Researcher: The site on this Hyphomicrobiales protein kinase is largely helical and mixes greasy side chains with charged and polar ones. How does a minibinder cover the first kind without leaving the others cut off from water and unpaired?

The target is: MSLQKLARELDETARQTALMVEGVTEALEILAESPASQDASVRNAVQLIITALQGQDRIEQRCHNMALAVRQFALLPPTAPDSVYDEIWSSLTLDELRVPSLSGIAARHSHGEAELF

The starting binder is: SLDFNTMYNALRVVKSSLLFHRNPEISEEVKEIKRKAALEQLEELKAYFEREAKSDDPRVSDNAKRFLRMVQIMIKILN

Predicted starting complex, target first:
Amino acid sequence: MSLQKLARELDETARQTALMVEGVTEALEILAESPASQDASVRNAVQLIITALQGQDRIEQRCHNMALAVRQFALLPPTAPDSVYDEIWSSLTLDELRVPSLSGIAARHSHGEAELF
Amino acid sequence: SLDFNTMYNALRVVKSSLLFHRNPEISEEVKEIKRKAALEQLEELKAYFEREAKSDDPRVSDNAKRFLRMVQIMIKILN
Repeated sequence: MSLQKLARELDETARQTALMVEGVTEALEILAESPASQDASVRNAVQLIITALQGQDRIEQRCHNMALAVRQFALLPPTAPDSVYDEIWSSLTLDELRVPSLSGIAARHSHGEAELF
Repeated sequence: SLDFNTMYNALRVVKSSLLFHRNPEISEEVKEIKRKAALEQLEELKAYFEREAKSDDPRVSDNAKRFLRMVQIMIKILN
């Protein structure tokens, strides 16, 4: 039970990374098929890559915060109650890991507004 | 599940490759050195994602196929 949130947040991190990859892949397809003299196509592809990579810092923060949580979980006795796990999650700095309504599906719906180049 | 460090590294190698590949201020000699180094890393990443694309877990295999496609196109651009 207590590790179910960790599993969900790892899955969400993988999903966010995969979405960035789809954006980068689209841009690479444009570059692979465009002659070097096509300035508009090159500019469009560069913009798509910049947009796709907006989430890179967020993904790094998610991984760092989850690593901190795991290190704390590793120190807990096997009998630790769920409330101790919840306190550890609440101690993290990243809101989407602290606040349940910002995790998973909610994170997918809100992420584009918070991430600028 | 896919290794997060490997996924993150794949994005970094692709980004770095684009920065040097189309940069007119980098000499052709330096570009060739960087191209060979990037292709070595991309082939290792390709092998990893090919292996993970065969996973029985559809969350793993679907994500691995997305990374594999990205890596394959970058190899094509550099060749």

Modeller: We can compare binder edits against the reference, meaning the best design so far. The structures are computed, and every change in binding is a model's judgement of the interface, not a measurement.

Researcher: Does the first round's edit, F67→M, do anything to binding?

Modeller: Not really, it's predicted to be neutral. In binder helix 3, F67 rests against target T17 and V21. Methionine keeps only V21, which apparently suffices. The start remains the reference.

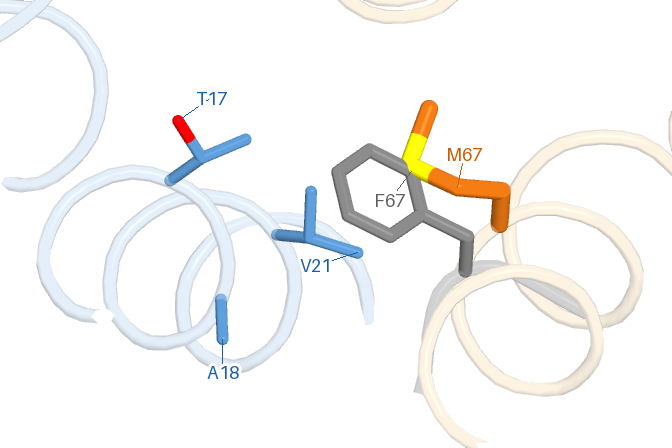
F67→M beside target T17, A18 and V21, with the old side chain gray, the new orange and target residues blue. Dashes in these pictures mark polar contacts in a single prediction; the text goes by what most predictions agree on, which may be fewer bonds.

Researcher: Which way does affinity move with R66→N?

Modeller: Sharply downward, in the prediction. R66, in helix 3, forms a salt bridge with target E22. Asparagine is shorter and uncharged, so losing that pairing is a likely cause, though the variant cannot be placed reliably.

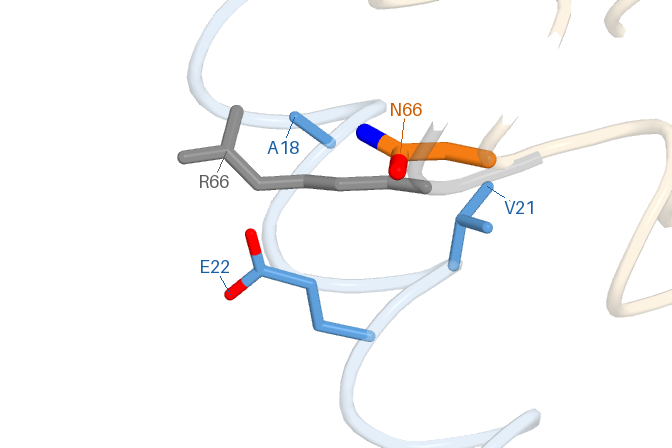
R66→N beside target A18, V21 and E22.

Researcher: What would you anticipate from K15→Y?

Modeller: A decline in predicted binding. K15, in helix 1, lies against target L53. A rigid ring may fit less well than lysine's flexible chain, but the variant's pose is uncertain.

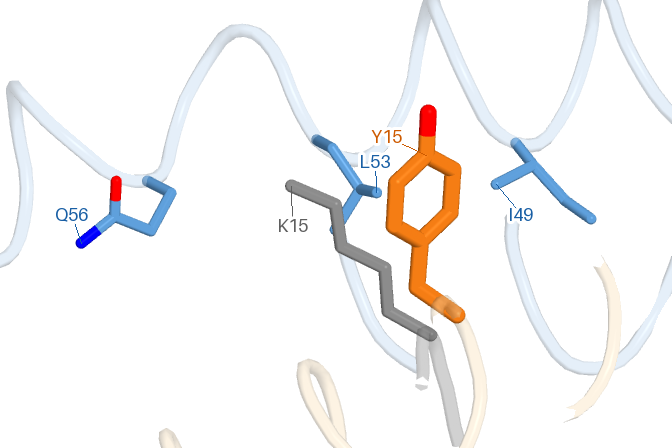
K15→Y beside target I49, L53 and Q56.

Researcher: Any binding penalty from L11→A?

Modeller: Yes, a large predicted one. L11, in helix 1, covers target M20 and V21. With alanine no dependable pose emerges, probably because a methyl group cannot fill that hydrophobic space.

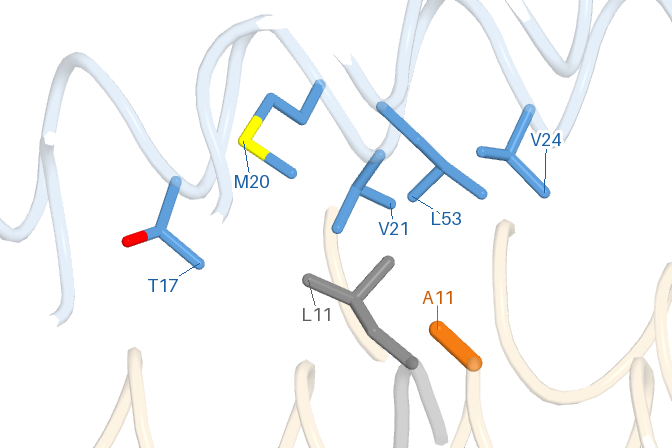
L11→A laid onto the earlier pose, beside target M20, V21 and L53.

Researcher: Does R22→Y leave binding intact?

Modeller: Yes, and modelled binding improves. In helix 1, arginine hydrogen-bonds to the backbone of target L31, whereas tyrosine nestles against target L31, V42 and V46. Covering that nonpolar patch seems to outweigh losing the bond, along with the contacts of binder V14 and M74 with target L28. This becomes the reference.

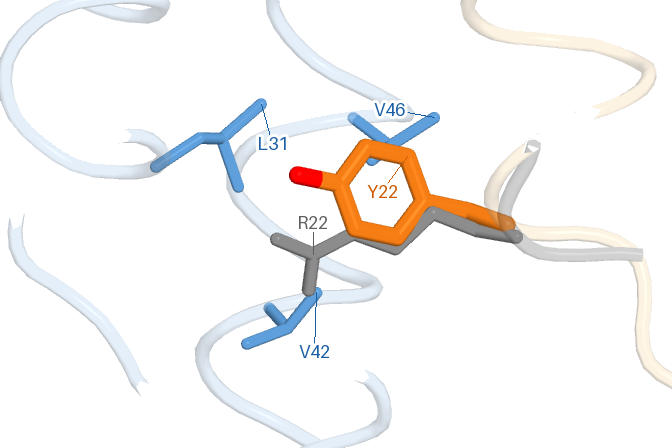
R22→Y beside target L31, V42 and V46, with the old binder laid onto the new pose.

Researcher: Does L18→P affect binding at all?

Modeller: Yes, it's predicted to weaken it greatly. L18 touches target L28 and I49, while the proline variant has no trustworthy placement. Proline lacks a backbone amide hydrogen and probably distorts helix 1.

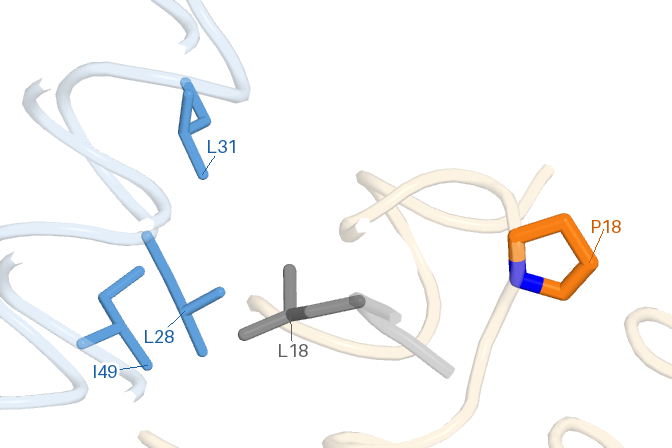
L18→P laid onto the earlier pose, beside target L28, L31 and I49.

Researcher: Where does affinity go with R59→K?

Modeller: Nowhere; the prediction stays put. R59, in helix 3, pairs with target D11 in the starting design but has no consistent partner in the reference. Lysine only grazes D11, so little seems at stake. R59 stays.

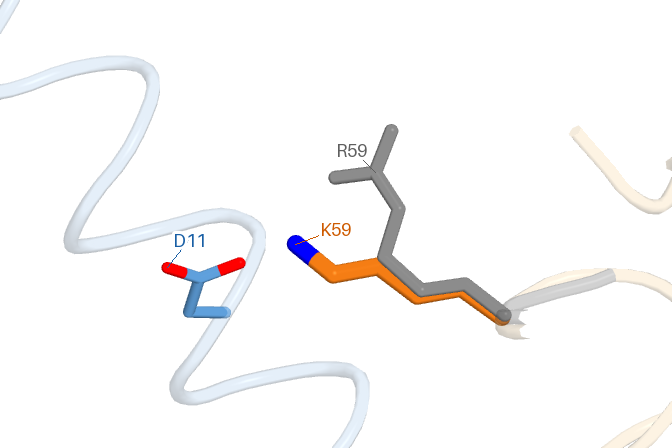
R59→K beside target D11.

Researcher: What should I expect from L19→E?

Modeller: Essentially no change in computed binding. Both side chains reach from helix 1 to target I50, glutamate perhaps using its carbon stem while its charge stays in water. L19 is kept.

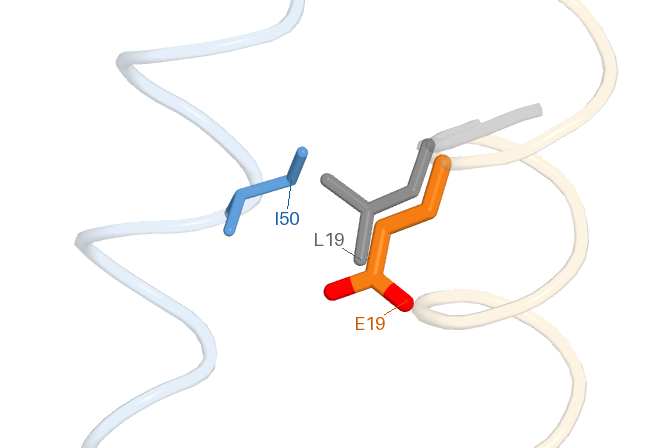
L19→E beside target I50.

Researcher: Is there a cost to N63→R/R69→Y?

Modeller: Yes, predicted binding falls. Both sit in helix 3. Position 63 goes from brushing target A18 to brushing A14 too. Position 69 keeps target T25 but trades its salt bridge with target E29 for a hydrogen bond. Elsewhere, binder F4 and L11 gain packing, while binder R66 loses packing against target E22. Poorer pairing with the glutamates may be responsible, but neither edit is isolated.

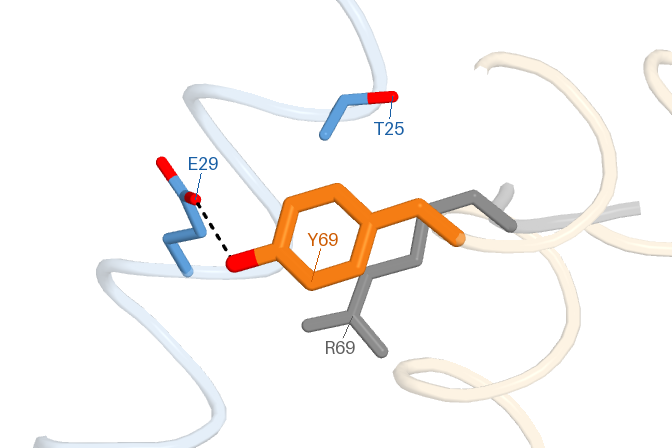
R69→Y beside target T25 and E29.

Researcher: Does binding hold up with L18→Y?

Modeller: No, it's predicted to suffer. Tyrosine keeps target I49 but loses L28, which binder M74 picks up. Binder Y22 loses target V42 and V46, and binder L11 loses target L53, suggesting that the ring unsettles its neighbours.

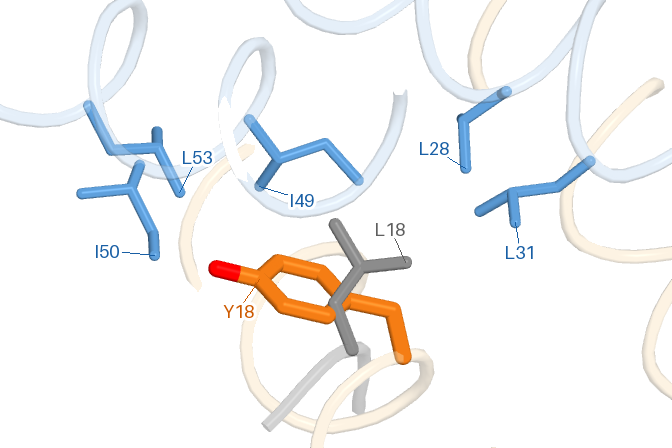
L18→Y beside target L28, I49 and L53.

Researcher: Does L18→Q/K76→V make any difference?

Modeller: Yes, modelled binding is far weaker, with no reliable pose. K76, in helix 3, has no regular target contact here. I suspect the polar glutamine between target L28 and I49, though this round cannot separate the edits.

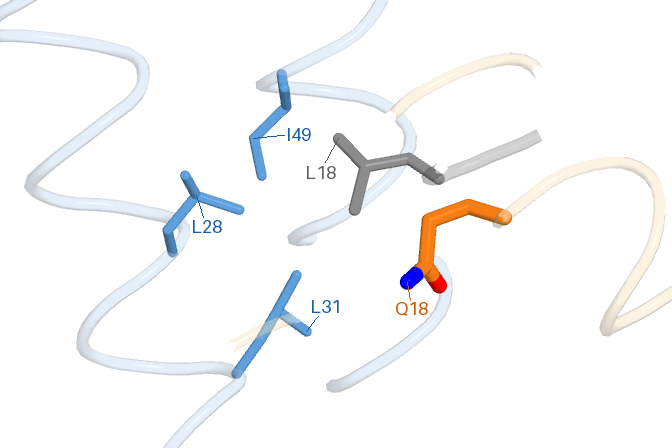
L18→Q laid onto the earlier pose, beside target L28, L31 and I49.

Researcher: Which direction does R35→K take affinity?

Modeller: Neither, as predicted. This helix 2 position keeps its charge and makes no lasting target contact with either residue. The reference stands.

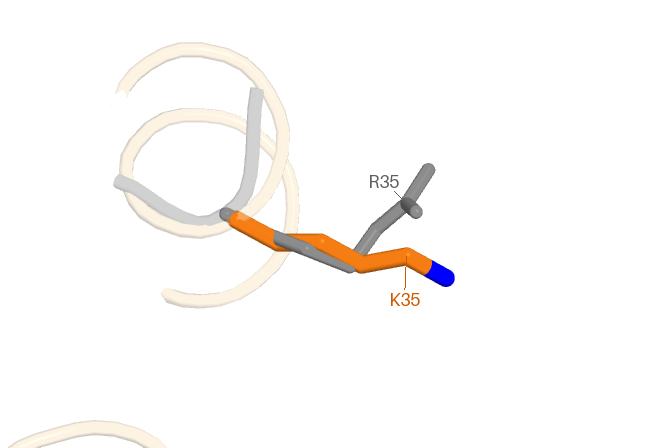
R35→K, with no target residue close enough to draw.

Researcher: What outcome would you expect for L18→W?

Modeller: A predicted decline. Tryptophan keeps target I49 and exchanges target L28 for V46. Binder M74 gains target L28 and binder L11 swaps target L53 for V21, but binder Y22 again loses target V42 and V46. A bulky ring here seems to crowd Y22 off its patch.

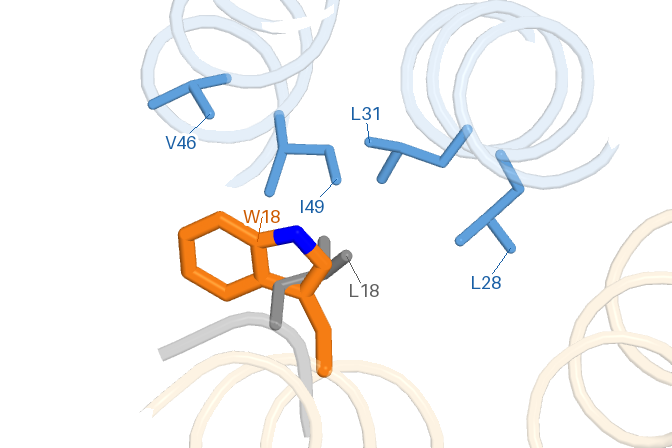
L18→W beside target L28, V46 and I49.

Researcher: Does L11→K carry a penalty?

Modeller: Yes, computed binding drops. In the reference, L11 contacts target M20, L53 and Q56. Lysine gives up M20 and a backbone hydrogen bond to Q56, and forms a salt bridge with target E60. The pose shifts, and binder Y8 loses its hydrogen bond to E60. The new charge pair apparently cannot repay those losses.

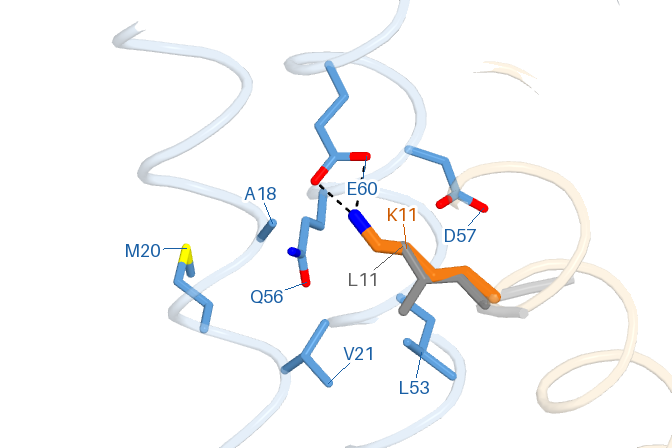
L11→K beside target M20, L53, Q56 and E60.

Researcher: Is binding preserved with R69→K?

Modeller: Yes, essentially untouched in the prediction. Lysine keeps both the packing on target T25 and the salt bridge with target E29, so either positive residue seems to serve. R69 stays.

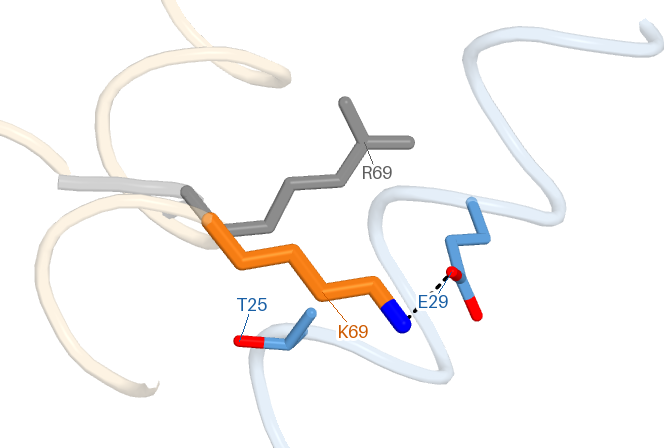
R69→K beside target T25 and E29.

Researcher: Does Y8→M do anything to binding?

Modeller: Yes, it's predicted to strengthen it. Y8, in helix 1, lies on target Q56 and E60 and hydrogen-bonds to E60. Methionine loses that bond but keeps the packing, adds target I59 and makes a backbone hydrogen bond with Q56. Binder F4 moves from target T13 onto I59 and E60, and binder R12 gains a salt bridge with E60. The flexible chain may let this end settle better. M8 joins Y22 in the reference.

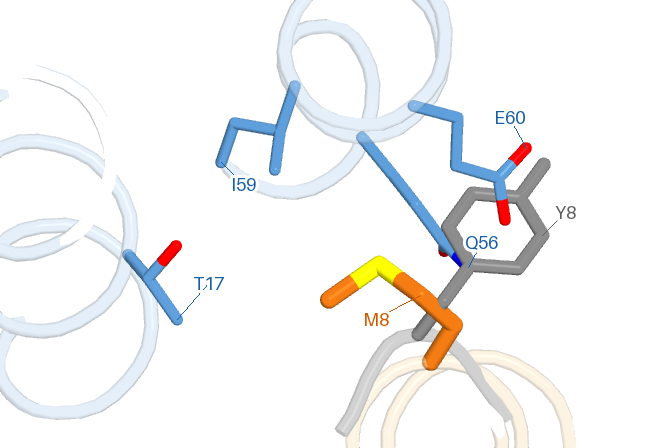
Y8→M beside target Q56, I59 and E60.

Researcher: How does affinity move with M70→W?

Modeller: Steeply downward, by prediction. M70, in helix 3, fits against target V21 and V24. Tryptophan is probably too large there, although there is no dependable pose to confirm it.

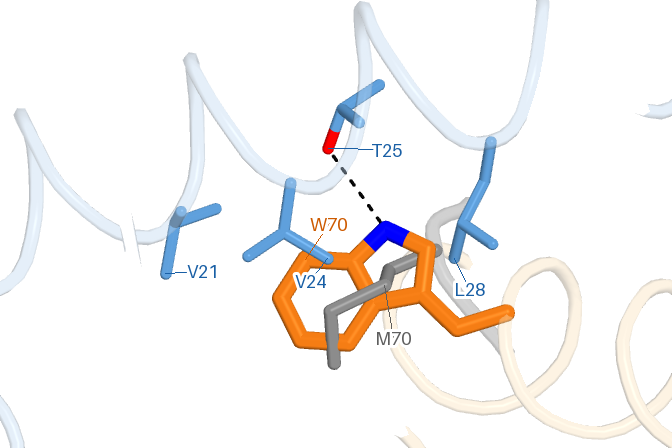
M70→W beside target V21, V24, T25 and L28.

Researcher: What do you anticipate from L18→I/I77→V?

Modeller: An improvement in modelled binding. I18 keeps target L28 and I49 and adds V46. In helix 3, V77 keeps target A32 and trades target L28 for L31, while binder K76 now reaches A32. These branched side chains may fit more snugly, but the credit cannot be divided. Both enter the reference.

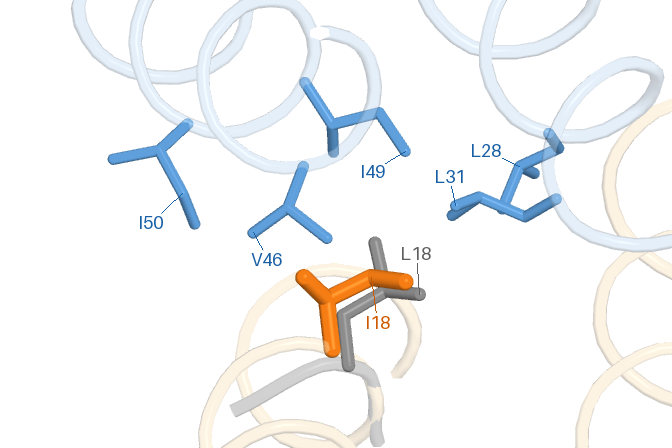
L18→I beside target L28, V46 and I49.

Researcher: Which design is best overall?

Modeller: That one, carrying Y8→M/L18→I/R22→Y/I77→V. Its predicted binding is far better than the start's, and its interface is modelled with confidence.

Its sequence is: SLDFNTMMNALRVVKSSILFHYNPEISEEVKEIKRKAALEQLEELKAYFEREAKSDDPRVSDNAKRFLRMVQIMIKVLN

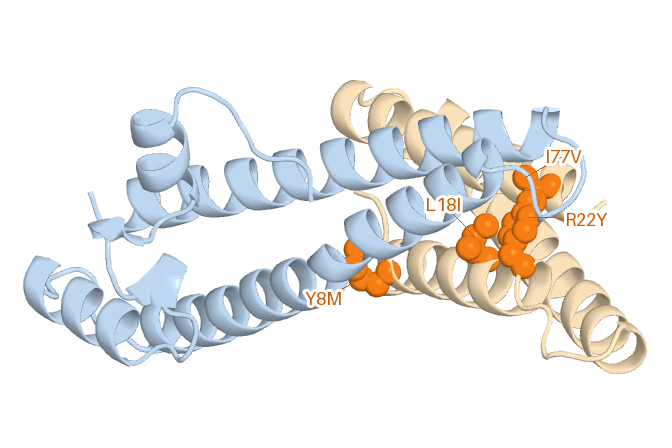
The whole final complex, with the target pale blue, the binder pale orange and side chains that differ from the start as orange spheres.

Researcher: So what does this target want from a binder?

Modeller: The predictions favor a fitted hydrophobic face on binder helices 1 and 3, edged with positive charge. On helix 1, that means flexible methionine at 8, leucine rather than alanine or lysine at 11, lysine over tyrosine at 15, and tyrosine at 22 covering target L31, V42 and V46. Position 18 suits a medium aliphatic residue, with isoleucine doing best alongside valine at 77.

On helix 3, they favor methionine at 70, phenylalanine or methionine at 67, arginine at 66 for target E22, and arginine or lysine at 69 for target E29. Binder positions 19, 35 and 59 tolerate the edits tried. The predictions argue against proline, large rings and possibly polar residues at 18, tryptophan at 70, and a short neutral side chain at 66.